# Mutating a minibinder against an Achromobacter response regulator

The target is a response regulator from Achromobacter, or possibly one domain of it.

Target sequence: MAEPAIAAMFEAAAGNRPAPLVAFIDDDDELRRANVQTLKLRGIEVQAHASARGALATLNRDFDGVVVTDIRMPDIDGLQLFQRLRAIGLPPEKWSSLK

Starting binder: SLEEISEEELERRFEEMMRRAESIAEEVEREARERGEEMVVHVMFAVDLAKRGLRIAYFVLGPNGEVLYMDVFEALRAQ

The two are predicted to dock like this:
Amino acid sequence: MAEPAIAAMFEAAAGNRPAPLVAFIDDDDELRRANVQTLKLRGIEVQAHASARGALATLNRDFDGVVVTDIRMPDIDGLQLFQRLRAIGLPPEKWSSLK
Amino acid sequence: SLEEISEEELERRFEEMMRRAESIAEEVEREARERGEEMVVHVMFAVDLAKRGLRIAYFVLGPNGEVLYMDVFEALRAQ
């Protein structure tokens, strides 16, 4: 049942932020298509990518949304992906977290 | 209470979340094999690239998309 899981992922990542754009990254073609369709049926705009490299070549500073990615992909170091996503979206300055 | 954290600490926390997610996934897969089953477990991360902050969630999903575990980390951009 992919529908409840993808909705939970979106809500957890977006928090109280309204309907952001989703960039979905997964190298499993069937799983990617199913999840993208589920998000579209919920009215969520989705950009789908078959690889981290393809996603990174497309995303730019104007992207203000949620990246949902499988980290068990053979072609990506998860930390490197995180570093590059952060550089695209937010300049690294100072941060604080609520504990 | 809020804590100021550096970029290096943010990366460390992300890496820690990855390690925890993988450890949970491996444990679930191992337990399934002990029952004579092959369970495919997915580990997904969702990163919100909001301009005011950063929100990271990870999910360990079963083969039918059910959420087995999740955790969320949020950092706010300093003013």

All structures and outcomes here are a model's predictions, untested by experiment.

## Ala25Val and Ala57Leu

The variant with Ala25Val and Ala57Leu ranks worse than the start, which remains the working design. On the binder's second strand, the larger Leu57 touches target Ala13 instead of Ala12. Helix position 25 still only grazes target Arg72, but binder Glu22 loses its salt bridge to that arginine. Added bulk at either site may disturb its neighbours.

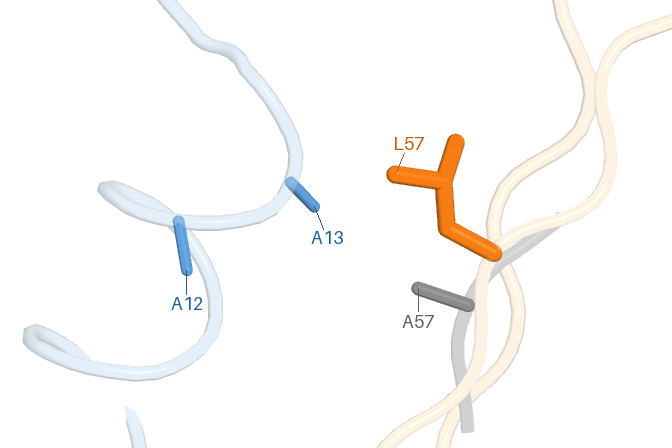
Ala57Leu is shown beside target Ala12 and Ala13, with the old side chain gray, the new one orange and target residues blue. Each close-up shows one of several predicted models, with close polar atoms joined by dashes; only those that persist from model to model count as bonds in the text.

## Phe45Ser and Leu76Tyr

Phe45Ser with Leu76Tyr leaves computed binding about level, and neither is kept. Ser45, on the first strand, gives up the ring's contact with target Ile71. Both positions retain their backbone hydrogen bonds, to target Thr69 and Ser96 respectively, which may explain the tolerance.

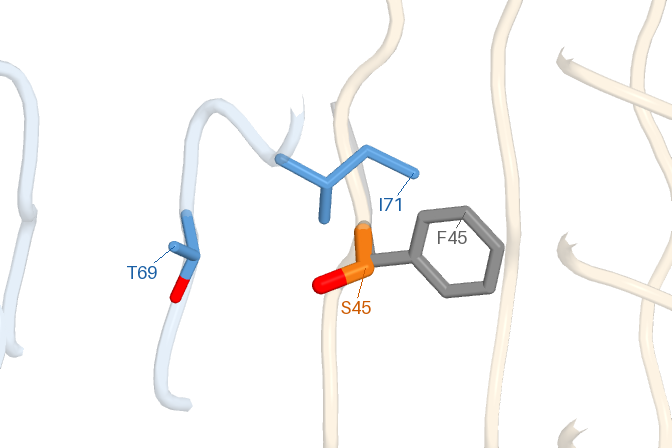
Phe45Ser is shown with target Thr69 and Ile71.

## Leu2Val and Ile5Leu

With Leu2Val and Ile5Leu, the binder ranks about the same, so the working design stands. In the N-terminal loop, the shorter Val2 reaches target Ser96 but no longer Leu98. Leu5 preserves isoleucine's packing and backbone hydrogen bond with target Trp95, as befits a conservative exchange.

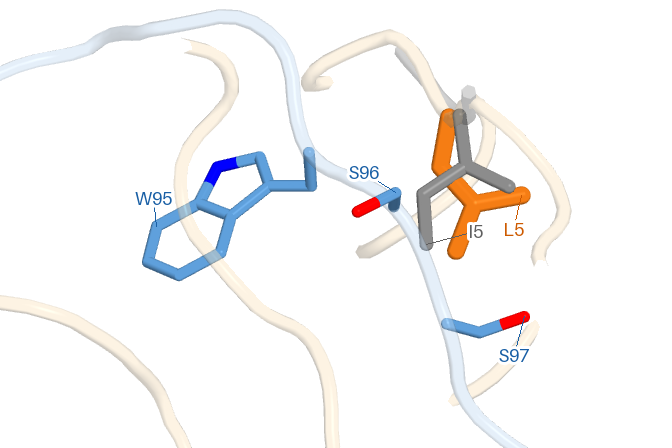
Ile5Leu appears beside target Trp95, Ser96 and Ser97.

## Arg52Tyr and Ile56Val

Together, Arg52Tyr and Ile56Val are predicted to strengthen binding, and both enter the working design. Loop position 52 has no lasting target contact before or after, and strand position 56 still rests against target Phe82. Binder Phe45 now meets Phe82 too, while binder Glu15 and Glu22 reach target Leu79 and Ile71. The smaller valine may let these surfaces settle together, though its effect cannot be separated from the tyrosine's.

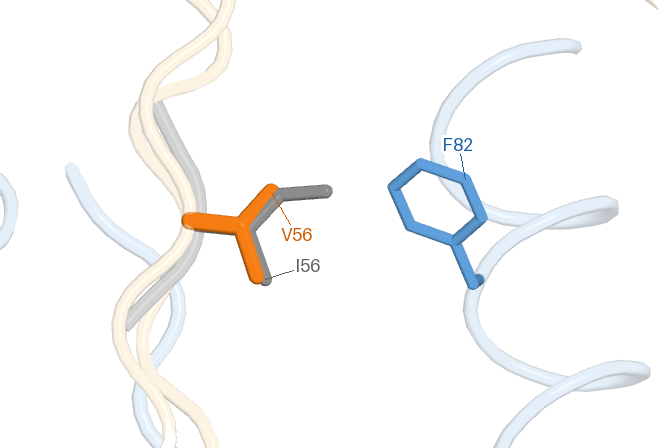
Ile56Val is shown next to target Phe82.

## Glu3Asn and Leu61Phe

Glu3Asn and Leu61Phe make little difference to the ranking and are set aside. Loop residue 3 loses its salt bridge to target Lys99 but keeps its backbone bond to Ser97. On the second strand, Phe61 covers target Ala5 and Met9 as leucine does, so the larger ring finds no new partner.

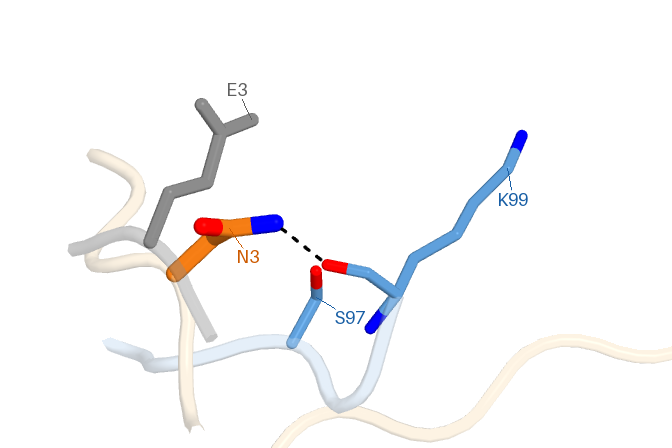
Glu3Asn appears with target Ser97 and Lys99.

## Glu74Asn and Arg77Trp

The pair Glu74Asn and Arg77Trp ranks lower and is dropped. Position 74, on the third strand, has only marginal contacts to lose. In the C-terminal loop, Arg77 hydrogen-bonds to the backbone of target Leu90 and leans on Trp95, whereas tryptophan lies against target Leu90, Pro91 and Lys94. That packing may not repay the lost hydrogen bond.

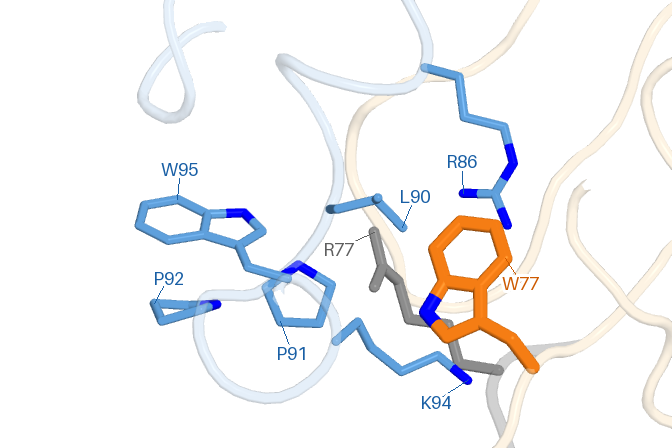
Arg77Trp is shown among target residues including Leu90, Pro91, Lys94 and Trp95.

## Leu49Met and Ala50Thr

With Leu49Met and Ala50Thr, computed binding goes up, and both first-strand mutations are carried forward. Leu49 contacts target Phe63, Val67 and Leu85 and makes a backbone bond to Gly65. Met49 retains only Leu85 of these and adds target Arg86, while Thr50 largely loses alanine's contact with target Arg17. Flexible methionine may suit the target helix bearing Leu85 and Arg86, but the contacts alone do not explain the gain.

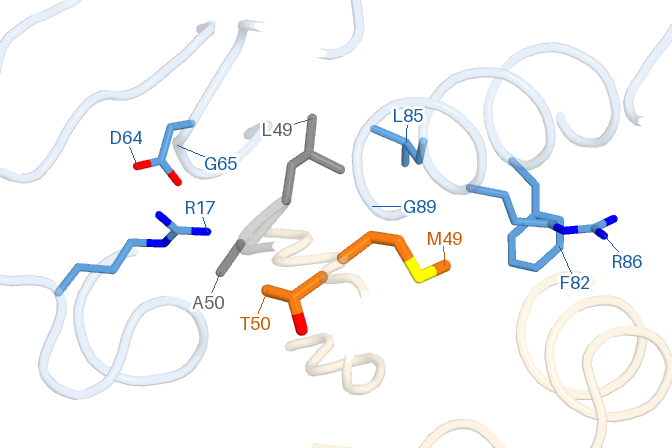
Leu49Met and Ala50Thr appear with target residues including Arg17, Gly65, Leu85 and Arg86.

## Leu54Val and Val67Pro

Leu54Val plus Val67Pro makes the design more likely to bind, by the model, and this variant becomes the working design. Neither new residue holds a steady contact with the target, so the benefit is probably indirect. Elsewhere, binder Val47 gains target Phe82, binder Lys51 reaches target Gly89, and binder Arg77 bonds to the backbone of target Arg86. Valine favors strands and proline restricts loops, so either could steady the binder's fold.

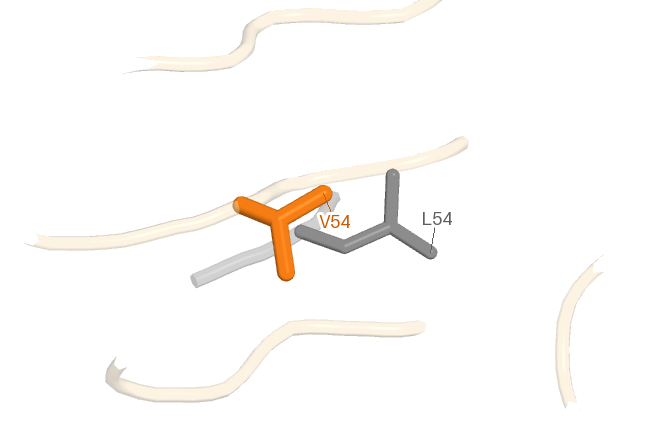
Leu54Val is shown with no target residue near enough to draw.

## Val41Ala and Asp48Leu

Combining Val41Ala and Asp48Leu gives a variant that ranks far worse and is discarded. Loop residue 41 keeps its backbone hydrogen bond to target Arg72. On the first strand, Leu48 gains contacts with target Ala13, Ala14 and Gly65 but cannot replace aspartate's salt bridge to Arg17. The lost charge pair is a plausible cause, although the smaller Ala41 may contribute.

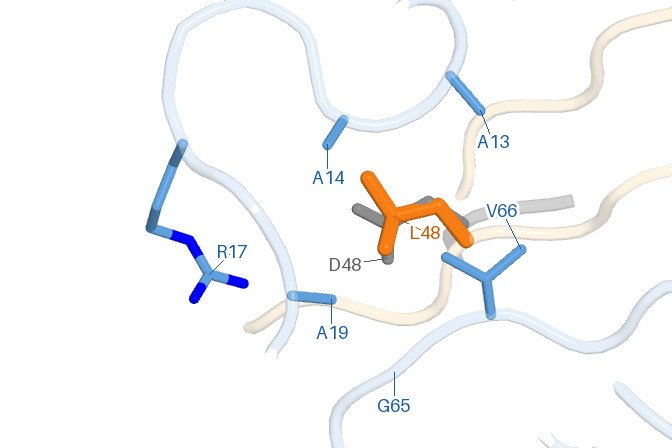
Asp48Leu is shown near target Ala13, Ala14, Arg17, Gly65 and Val66.

## Val41Ala and Phe59Leu

Val41Ala with Phe59Leu is predicted to weaken binding greatly, so neither is adopted. Ala41 again holds its bond to target Arg72. On the second strand, Leu59 keeps target Met9 but trades Ala8 for Ala5 and Ile6, and the binder shifts on the target. Both mutations remove hydrophobic bulk, and this variant cannot show which matters.

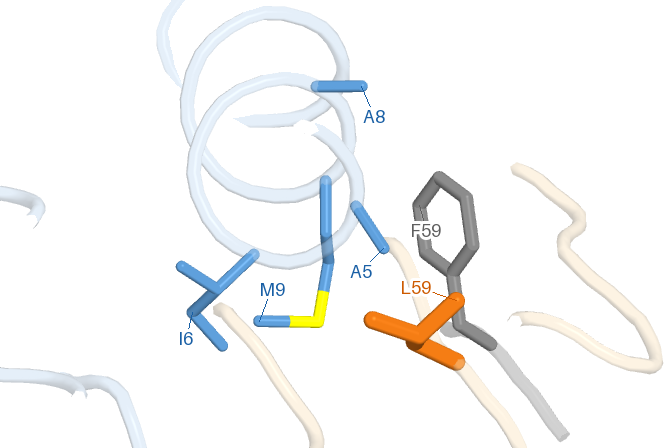
Phe59Leu appears beside target Ala5, Ile6, Ala8 and Met9.

## Asp48Leu and Phe59Leu

When Asp48Leu accompanies Phe59Leu, computed binding goes down sharply, and the working design stays. Leu48 touches target Arg17 without offering it a countercharge, while Leu59 exchanges target Ala8 for Ala5. Binder Val41 is intact here, so a large loss does not require changing it.

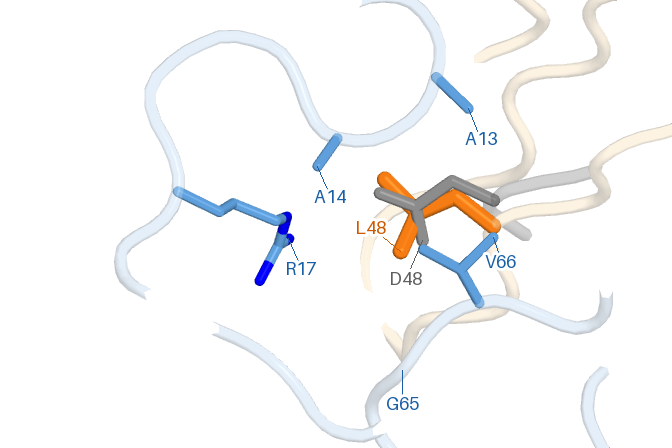
Asp48Leu is drawn with target Ala13, Ala14, Arg17, Gly65 and Val66.

## Asp48Leu and Tyr69Glu

A binder carrying Asp48Leu and Tyr69Glu is far less likely to bind, by the model, and is not kept. Position 69, on the third strand, makes no stable target contact in either form. The salt bridge to target Arg17 disappears again, and the binder moves. Leu48 fares badly with three different partners, which points to a need for aspartate without proving it.

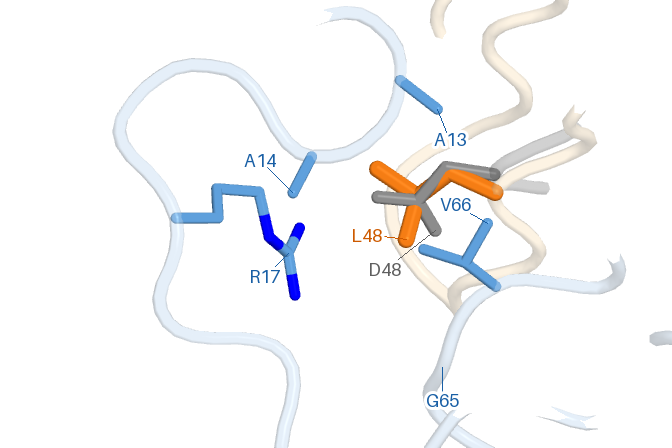
Target Ala13, Ala14, Arg17, Gly65 and Val66 are shown around Asp48Leu.

## Val41Gln and Val47Ser

The Val41Gln and Val47Ser variant ranks far lower and is rejected. Gln41 loses the backbone hydrogen bond to target Arg72. Ser47 still pairs with the backbone of target Val67 but forfeits valine's packing against Phe82 and Leu85, and the binder repositions. A small polar side chain probably suits that hydrophobic patch poorly, though either loss could matter.

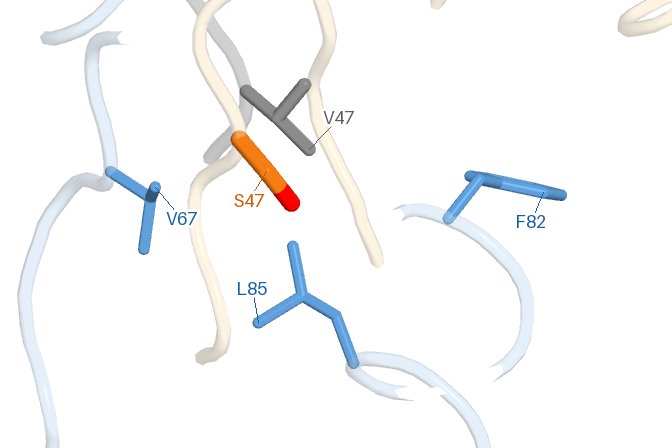
Val47Ser appears with target Val67, Phe82 and Leu85.

## Val56Ile and Phe59Leu

Val56Ile and Phe59Leu leave the ranking essentially unchanged and are not carried forward. Ile56 sits against target Phe82, which valine now only brushes, and Leu59 contacts target Ala5 and Met9 instead of Ala8 and Met9. Leucine is thus tolerable at 59, at least alongside Ile56. This casts more suspicion on its earlier partners, Val41Ala and Asp48Leu.

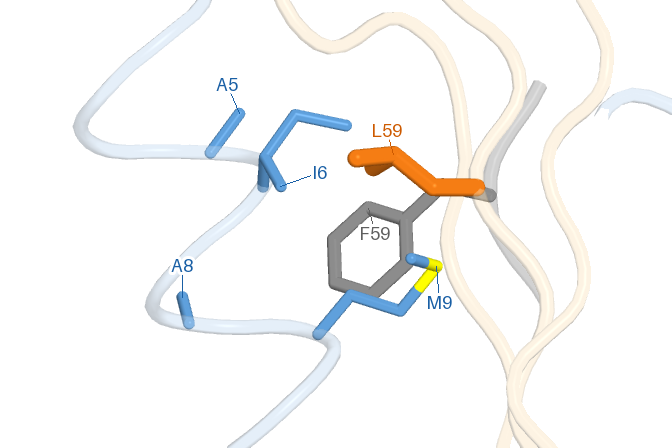
Phe59Leu is drawn with target Ala5, Ile6, Ala8 and Met9.

## Glu26Gln and Phe45Leu

Glu26Gln and Phe45Leu together are predicted to weaken binding, and both are dropped. Helix position 26 remains at the fringe of target Arg72. Leu45 keeps the backbone bond to target Thr69 and the contact with Ile71, and adds packing against Thr69. These contacts do not account for the decline.

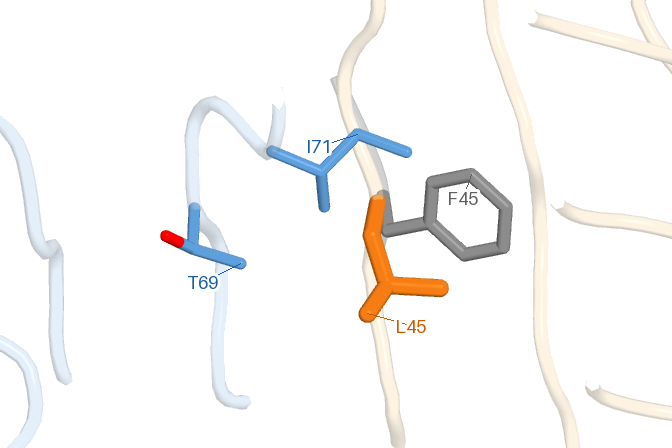
Phe45Leu appears next to target Thr69 and Ile71.

## Asp48Glu and Phe59Lys

With Asp48Glu and Phe59Lys, the variant ranks far worse, leaving the working design in place. Glu48 preserves the salt bridge to target Arg17, while Lys59 keeps target Met9 but loses Ala8, and the binder shifts. A charge facing this nonpolar helix surface is a likely cost, though glutamate's extra length may also disturb the fit.

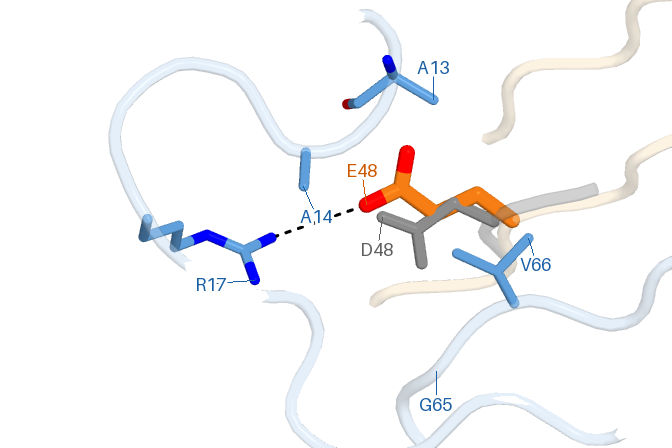
Asp48Glu is shown with target Ala13, Ala14, Arg17, Gly65 and Val66.

## The final design

The best design carries Leu49Met, Ala50Thr, Arg52Tyr, Leu54Val, Ile56Val and Val67Pro. It ranks far better than the start, and its interface is confidently predicted.

Final binder: SLEEISEEELERRFEEMMRRAESIAEEVEREARERGEEMVVHVMFAVDMTKYGVRVAYFVLGPNGEPLYMDVFEALRAQ

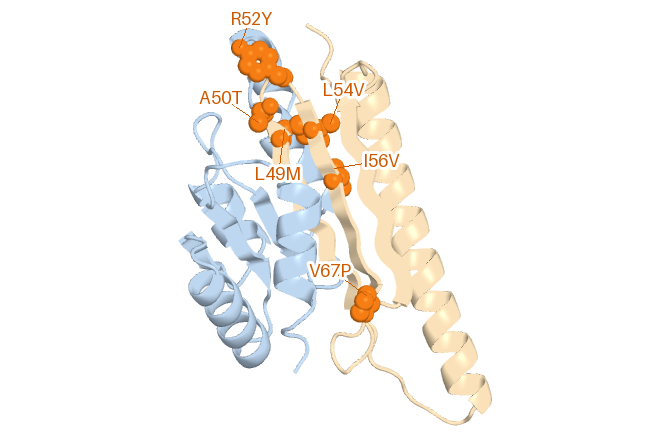
The final complex shows the target in pale blue and the binder in pale orange, with side chains that differ from the start as orange spheres.

## What this target wants

The predictions favor a binder that extends the target's sheet, pairing the backbones of binder Val43, Phe45 and Val47 with target Ile71, Thr69 and Val67. Hydrophobic side chains flank this seam. Binder Leu10, Phe14, Val47 and Met49 gather around target Phe82, while binder Met44, Ala57, Phe59 and Leu61 cover the target's N-terminal helix.

Acidic residues meet the target's arginines: binder Asp48 pairs with Arg17, Glu22 and Glu29 with Arg72, and Glu7 and Glu11 with Arg86. Binder Val41 and Arg77 add hydrogen bonds and appear worth keeping.

Because the mutations come in pairs, advice on single positions is inferred. The predictions argue against leucine at binder position 48, serine at 47, lysine at 59 and extra bulk at 25 and 57 together. They also favor attention to residues such as binder Val54 and Pro67, which may shape the interface without steadily touching the target.